Client: The target is 2,4-dihydroxyhept-2-ene-1,7-dioic acid aldolase from Halotalea alkalilenta.

Target sequence: MPVSHALTSTTNPELVINKLKRHWAHKENLTLSEHTDGLLIQFSRGRCLLTTQGNTLVAQLDSDDEAAHGHLETVMKEHLERFSPRDETLVLEWRRG

Starting antibody Fv: VH: EVQLVESGGGLVQPGGSLRLSCAASGFTVDIYEIHWVRQAPGKGLEWVAYIYANVDSWYYADSVKGRFTISADTSKNTAYLQMNSLRAEDTAVYYCARSPSPLDGEDLSSLYISYWGQGTLVTVSS VL: DIQMTQSPSSLSASVGDRVTITCRASQSIYSRLAWYQQKPGKAPKLLIYSASSLASGVPSRFSGSRSGTDFTLTISSLQPEDFATYYCQQYKYNPFTFGQGTKVEIK

A model of the two together, with the target as the first chain:
């Protein structure tokens, strides 16, 4: 099962997670649940855990297969970057393992 | 059925103010990105602003920052563009527009415009 | 701001011709590019999103492609109803800039 992580600097990682939580709050094909200091997102073919460590947004993604993983890496990168705090450009880079 | 109906355009003097309305039907305005795009007579399209009220996000083109304010009123299912300190170069047809559903978590292309209103003409002239 | 350079600014073609319009981004926008068609006096209409995905109800003679920062709209066999102005728009980075447009005239 493929796994990736990303450590992304931002002045307000909680804001980014909160915007994503509100964005997906009513989406029927995924599930959001509280996790220790973060958000667990359950997709149909993978899951992503978002947590904060100071000014660091910590993302961990694991998926059912390589095709799902590539897709979900792109989904998460685009959404998290999109919800950057104002006047910031958040850049998320996935690393395997 | 998705519909967007703009209103509030008209003739206004330089330095004046005008408020445009975008009445939405067939969807709830606060859970979609609502855009304003303008087109000066004989010219191309210029993106002006968008609001995504559900996540408290809004952005403006540099040409209108500080003069225009985009807002949404969920109780009236309507978005607004308040235009202050109007200039001759603000003369345009103003389109209200909506993105596709931002509720599809696997759709990476949610900020393009899939629905357009008919437009309302704003003329800034002495 | 990302500059979108669209070419040509205008073209004339006959019914049945293959028409190609290009749009170049000043930096990478990945596949976050849309194409719109606008007829005189009307609001624009979405043709293509995500560089190559055909919008619902758009005839299959329209197609889009990407090579790096270069994007292409192709009309495989021009029809009389395709007389219009075509715009690209990037939607990766605010502000979501448009190309200046390409007017397609039918001979």
């Amino acid at each position: 099962m493929p796994v990736s992580h990303a450590l992304t600097s931002t002045t307000n990682p909680e804001l980014v997670i909160n915007k994503l939580k509100r964005h997906w709050a009513h989406k029927e094909n995924l599930t959001l649940s509280e996790h220790t200091d973060g958000l667990l997102i359950q997709f149909s073919r993978g899951r992503c855990l978002l947590t904060t460590q100071g000014n660091t947004l910590v993302a961990q993604l694991d998926s059912d297969d390589e095709a799902a993983h590539g897709h979900l890496e792109t989904v998460m990168k685009e959404h998290l970057e999109r919800f950057s705090p104002r006047d910031e450009t958040l850049v998320l880079e996935w690393r395997r393992g | 059925e998705v519909q967007l109906v703009e209103s509030g355009g008209g003739l206004v003097q330089p330095g004046g103010s005008l408020r445009l309305s975008c009445a939405a039907s067939g969807f709830t305005v606060d859970i979609y990105e609502i855009h304003w795009v303008r087109q000066a007579p004989g010219k191309g399209l210029e993106w002006v602003a968008y609001i995504y009220a559900n996540v408290d996000s809004w952005y403006y083109a540099d040409s209108v920052k500080g003069r225009f304010t985009i807002s949404a009123d969920t109780s009236k299912n309507t978005a607004y563009l308040q235009m202050n300190s109007l200039r001759a170069e603000d003369t345009a047809v103003y389109y209200c527009a909506r993105s596709p559903s931002p509720l599809d978590g696997e759709d990476l292309s949610s900020l393009y415009i899939s629905y357009w209103g008919q437009g309302t003409l704003v003329t800034v002239s002495s | 701001d990302i500059q979108m350079t669209q070419s040509p600014s205008s073209l004339s073609a006959s019914v049945g011709d293959r028409v190609t319009i290009t749009c170049r981004a000043s930096q990478s926008i990945y596949s976050r590019l849309a194409w719109y068609q606008q007829k005189p006096g009307k609001a624009p209409k979405l043709l293509i999103y995500s560089a190559s995905s055909l919008a619902s109800g758009v005839p299959s003679r329209f197609s889009g492609s990407r090579s790096g920062t270069d994007f292409t709209l192709t009309i495989s066999s021009l029809q009389p109803e395709d007389f219009a102005t075509y715009y690209c728009q990037q939607y990766k980075y605010n502000p979501f800039t448009f190309g200046q447009g390409t007017k397609v005239e039918i001979k």

Consultant: Every structure and every shift in binding here comes from computation, and none has been checked by measurement.

Client: I number each chain sequentially and mark binder residues VH or VL; unmarked residues are the target's. What about VH Y52L, N54R, G105D and E106D together? VH Y52 hydrogen-bonds to H23 and rests against it and F83, VH N54 bonds to R22's backbone, VH G105 grazes K27, and VH E106 touches H71.

Consultant: This variant is predicted to destabilize the complex greatly. It has no reliable pose, so no single swap can be blamed.

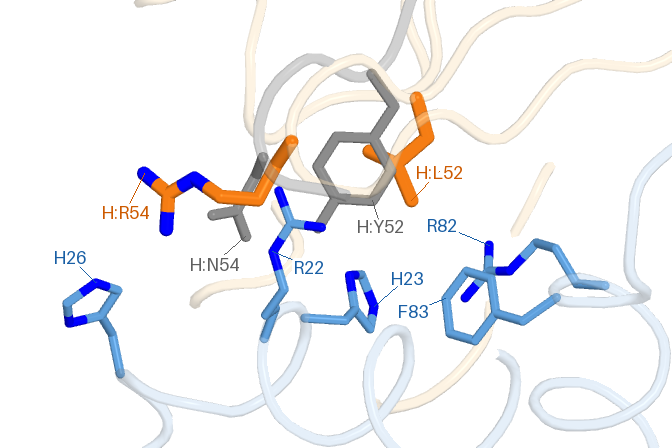
VH Y52L and N54R near R22, H23 and F83, with old side chains gray, new ones orange and target residues blue. The close-ups each come from a single predicted structure, whose polar contacts are dashed; a bond that most other predictions lack is treated as absent in the text.

Client: And VL K92R? The lysine forms a salt bridge with E78.

Consultant: That is predicted to stabilize the complex and becomes the running best. Arginine bridges both E78 and E81, probably because its broad charged tip spans the two acids, outweighing the like charge of nearby K77.

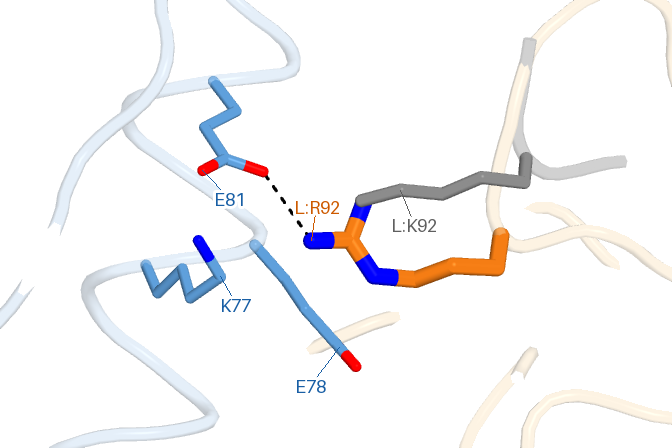
VL K92R with K77, E78 and E81.

Client: Take VH E33I, V55Y and L108I with VL R92Y. VH E33 pairs with R82, VH V55 nestles among K19, R22, H23 and F83, VH L108 meets W24, F43 and V75, and VL R92 holds E78 and E81.

Consultant: Strong destabilization is predicted, with no dependable pose. Lost charge pairs or crowding by the new VH tyrosine could contribute.

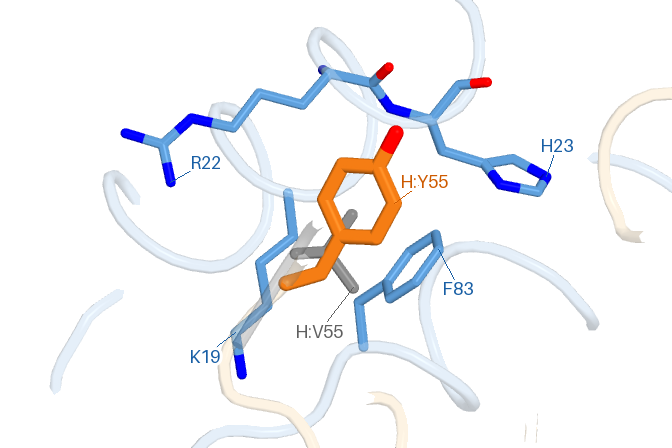
VH V55Y with K19, R22, H23 and F83.

Client: What about VH E106D alone? In the running best, that glutamate has no steady contact.

Consultant: Predicted stability is essentially unchanged, so the swap is set aside. The shorter acid finds no lasting partner either.

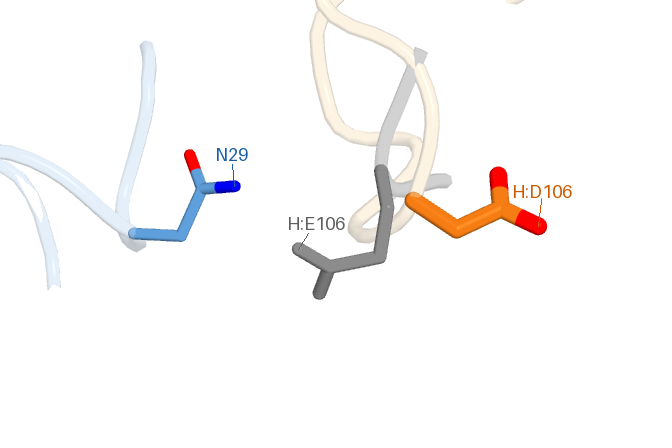
VH E106D near N29.

Client: How does VH Y52G fare, given the tyrosine's contacts with H23 and F83?

Consultant: It is predicted to destabilize the complex severely, and no trustworthy pose emerges. Glycine presumably leaves a hole where the ring and hydroxyl sit.

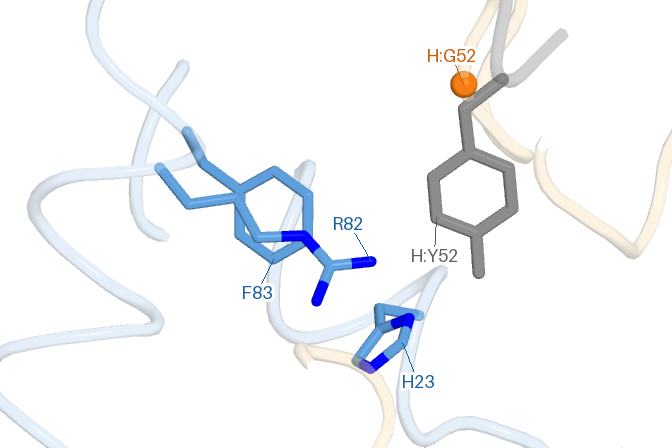
VH Y52G laid onto the earlier pose, with H23, R82 and F83.

Client: And VH Y52D, replacing the same ring against H23 and F83?

Consultant: This too is predicted to destabilize the complex, though less drastically. Aspartate only brushes H23 and R82, and VH V55 loses F83. A small acid apparently cannot replace the aromatic surface.

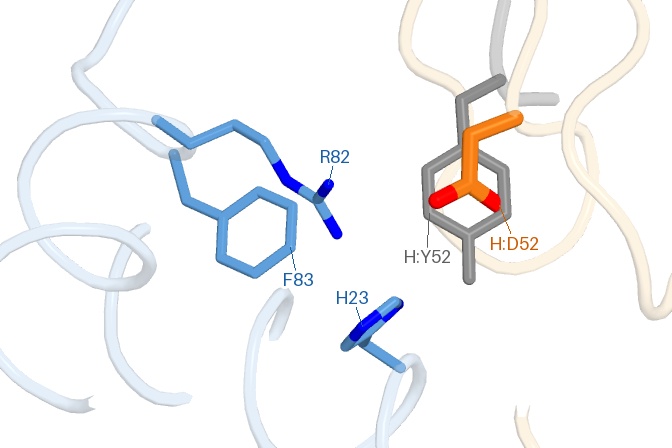
VH Y52D with H23, R82 and F83.

Client: Consider VH E33K, S57D, L103V and G105Q. VH E33 bridges R82, VH S57 hydrogen-bonds to K19, VH L103 skims H26 and K27, and VH G105 grazes K27.

Consultant: Together they are predicted to destabilize the complex. VH D57 gains a salt bridge with K19, VH V103 a backbone bond to K27, and VH Q105 contact with F43. But VH K33 cannot pair with R82, a plausible cost that this variant does not isolate.

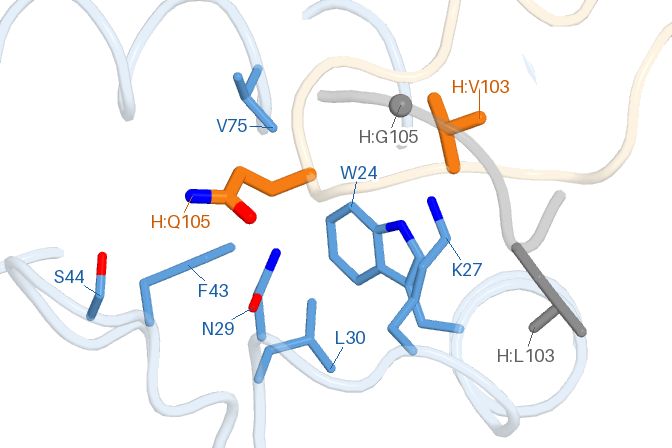
VH G105Q and L103V near K27, N29 and F43, with the old binder laid onto the new pose.

Client: What of VH D107Y? The aspartate has no stable hold on the target.

Consultant: The tyrosine is predicted to stabilize the complex, and joins VL K92R in the running best. It lies against K27, N29, L30, F43, L72 and V75, and hydrogen-bonds to S44 and the backbones of N29 and S44. A ring with a polar tip seems to suit this greasy pocket with its polar rim, even though VL R92 loses its bridge to E78.

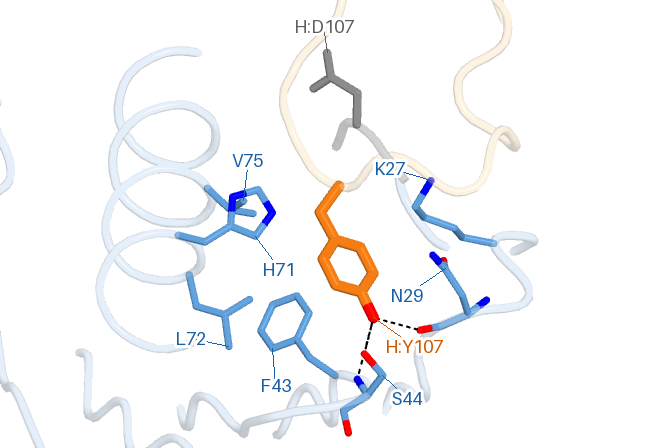
VH D107Y with K27, N29, F43, S44, L72 and V75.

Client: Suppose VH E33I comes alone, at the residue bridging R82.

Consultant: The prediction is a large destabilization. Isoleucine makes no steady contact, and VH S109 also loses its hydrogen bond to R82. The acid probably holds that arginine in place for its neighbors.

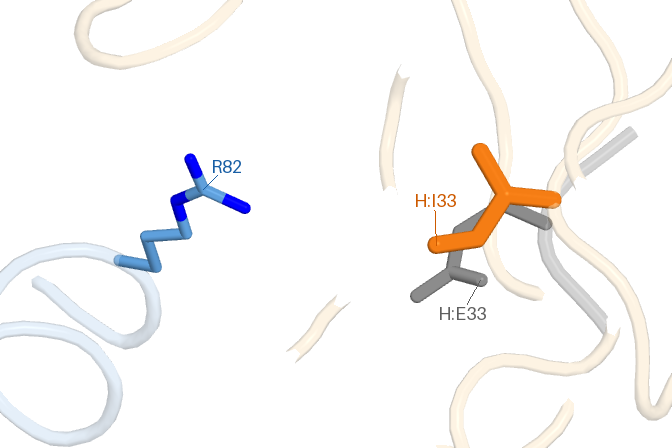
VH E33I with R82.

Client: How about VH S57I, L103K and E106D with VL R32Y? VH S57 bonds to K19, VH L103 leans on H26, VH E106 has a backbone bond to K27, and VL R32 bridges E78.

Consultant: The set is predicted to stabilize the complex, and all four enter the running best. VH I57 covers F83, VH K103 pairs backbone to backbone with E28, VH D106 adds a hydrogen bond to H71, and VL Y32 bonds to E78, as VH S109 now does. These gains seem to outweigh lost salt bridges, including VH D56's to R22, but no single swap earns the credit.

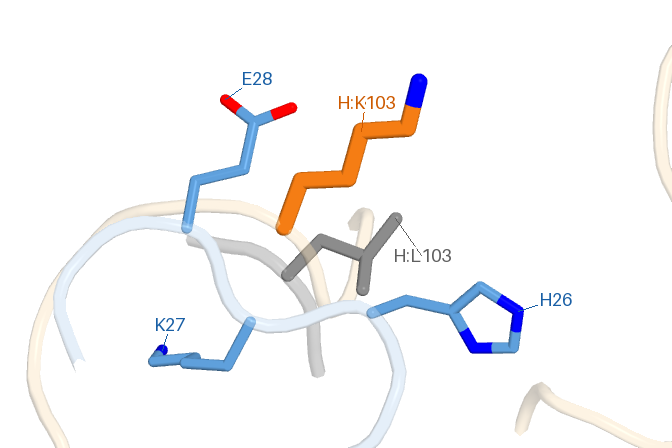
VH L103K with H26, K27 and E28.

Client: Now VH N54E, G105H, S109Y and L111D. VH N54 bonds to R22's backbone, VH G105 uses its backbone to hold K27 and N29, VH S109 bonds to E78 and R82, and VH L111 rests on R82.

Consultant: They are predicted to destabilize the complex sharply. VH E54 stays on R22, VH D111 bridges R82, and VH Y109 presses against H23, H79, R82 and F83. However, the serine's hydrogen bonds vanish, as do several backbone bonds to K27 and E28. The added bulk may displace CDR-H3.

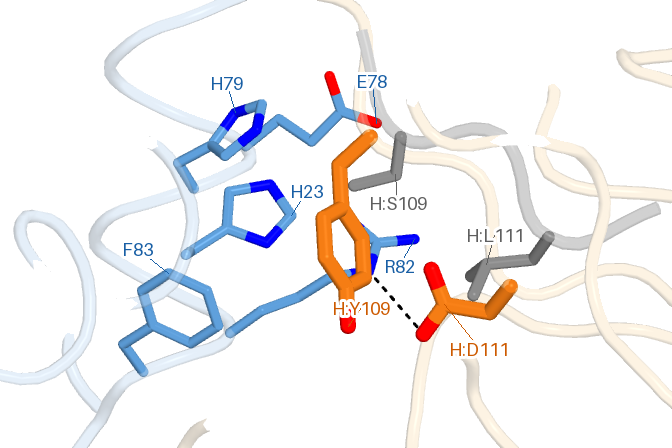
VH S109Y and L111D with H23, E78, H79, R82 and F83.

Client: What happens with VH T28N, I57L and Y107D plus VL Y32S? VH T28 has no steady contact, VH I57 covers F83, VH Y107 fills its pocket, and VL Y32 bonds to E78.

Consultant: Predicted stability hardly moves, and the running best stands. VH D107 only grazes V75 and H79, VL S32 lets go, and VH L57 touches R82 and F83. CDR-H3 finds new bonds to W24, E28 and N29 while shedding others. The contacts do not really explain why losing both tyrosines costs so little.

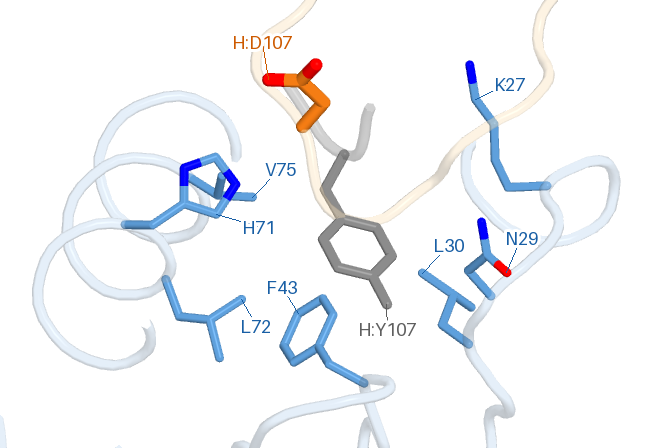
VH Y107D with N29, L30, F43, L72 and V75.

Client: And VH E33A, again at R82's salt-bridge partner?

Consultant: Alanine is predicted to destabilize the complex heavily. It makes no lasting contact, VH Y52 slips off R82, and VH W58 loses its backbone bond to R86. Since both small and bulky nonpolar replacements suffer, the missing charge is the likely cause.

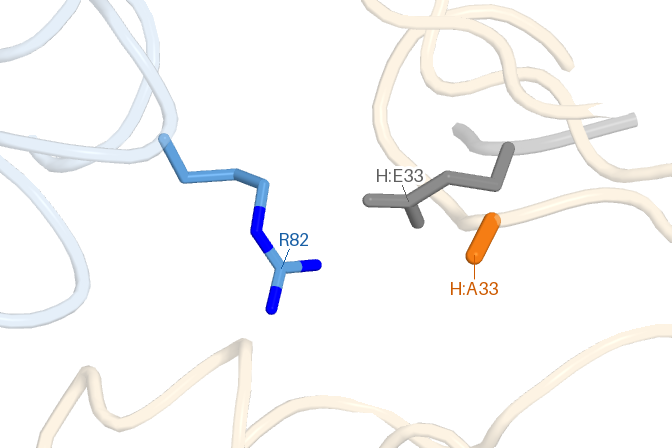
VH E33A with R82.

Client: What about VH L108T? The leucine lies across H71, T74 and V75.

Consultant: No appreciable change in stability is predicted, and leucine stays. Threonine makes only glancing contact and VH S109 loses E78, but VH Y50 bonds to R82 and VL R92 regains E78, perhaps compensating.

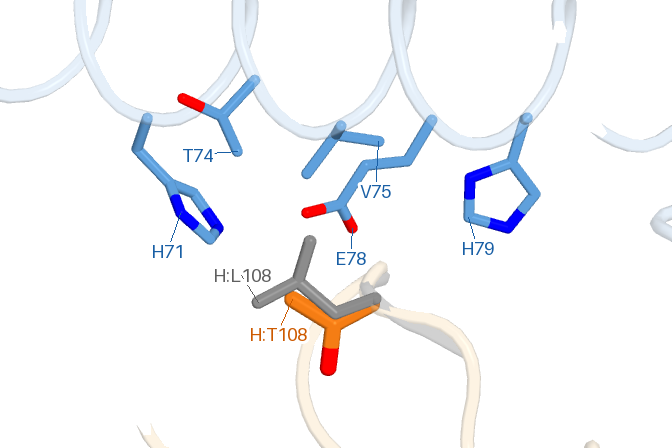
VH L108T with H71, T74, V75, E78 and H79.

Client: And VH Y50M, where the tyrosine just brushes R82?

Consultant: The complex is predicted to be about as stable as before, so the swap is not kept. Methionine has no steady contact, suggesting a peripheral position.

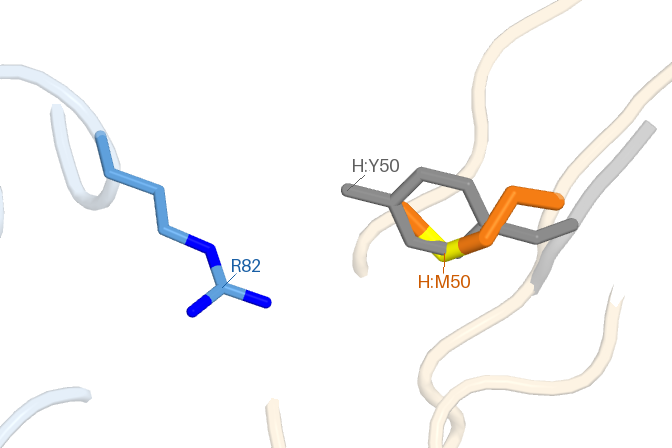
VH Y50M with R82.

Client: Take VH N54F, Y107F and S109R with VL Y32F. VH N54 bonds to R22's backbone, VH Y107 to N29 and S44, VH S109 to E78 and R82, and VL Y32 to E78.

Consultant: A major destabilization is predicted, without a credible pose. The phenylalanine side chains cannot hydrogen-bond, and arginine may crowd and repel R82, but these effects cannot be separated.

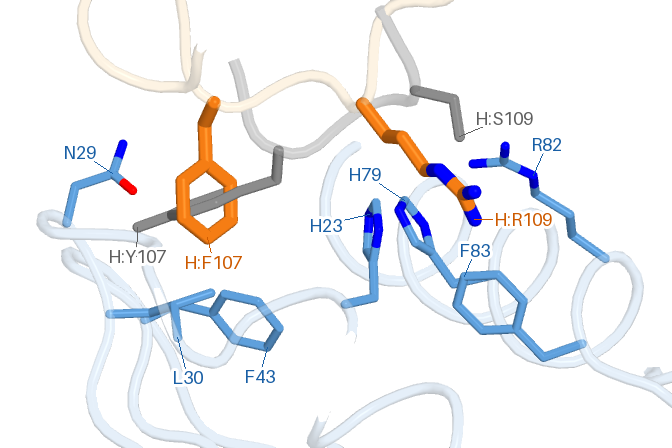
VH Y107F and S109R laid onto the earlier pose, with N29, L30, F43, H79 and R82.

Client: Which design is best overall?

Consultant: The one carrying VH S57I, L103K, E106D and D107Y with VL R32Y and K92R. It is predicted to form a far more stable complex than the start, with a confidently modelled interface.

Final sequence: VH: EVQLVESGGGLVQPGGSLRLSCAASGFTVDIYEIHWVRQAPGKGLEWVAYIYANVDIWYYADSVKGRFTISADTSKNTAYLQMNSLRAEDTAVYYCARSPSPKDGDYLSSLYISYWGQGTLVTVSS VL: DIQMTQSPSSLSASVGDRVTITCRASQSIYSYLAWYQQKPGKAPKLLIYSASSLASGVPSRFSGSRSGTDFTLTISSLQPEDFATYYCQQYRYNPFTFGQGTKVEIK

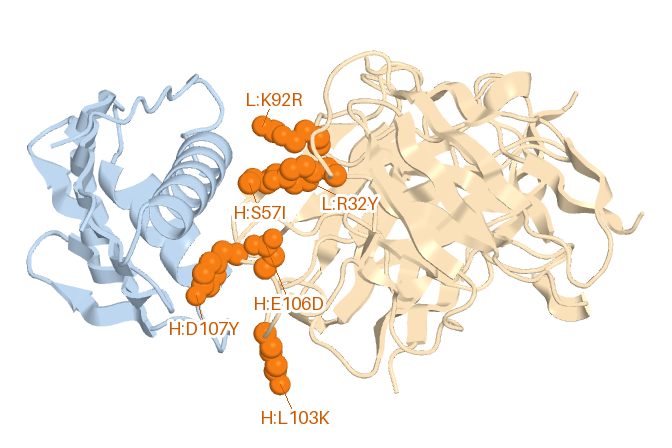
The whole final complex, with the target pale blue, the binder pale orange and side chains that differ from the start as orange spheres.

Client: What does this target want from a binder?

Consultant: The predictions most clearly favor an acid at VH 33 to pair with R82 and a tyrosine at VH 52 against H23. Nearby, the best design lays nonpolar VH V55 and I57 over F83.

In CDR-H3, they favor tyrosine at VH 107 in the pocket around L30, F43, L72 and V75, although one combined variant does as well without it. The loop's backbone follows K27 through N29, and small, polar VH S109 links E78 and R82. Arginine at VL 92 is favored over lysine beside E78 and E81, though its bridges do not persist in the final model. VH 50 and 108 tolerate the swaps tried.

The predictions argue against removing the charge at VH 33 or the ring at VH 52. More tentatively, since the evidence comes from combined swaps, they also disfavor replacing VH N54 or putting bulk at VH 105 and 109.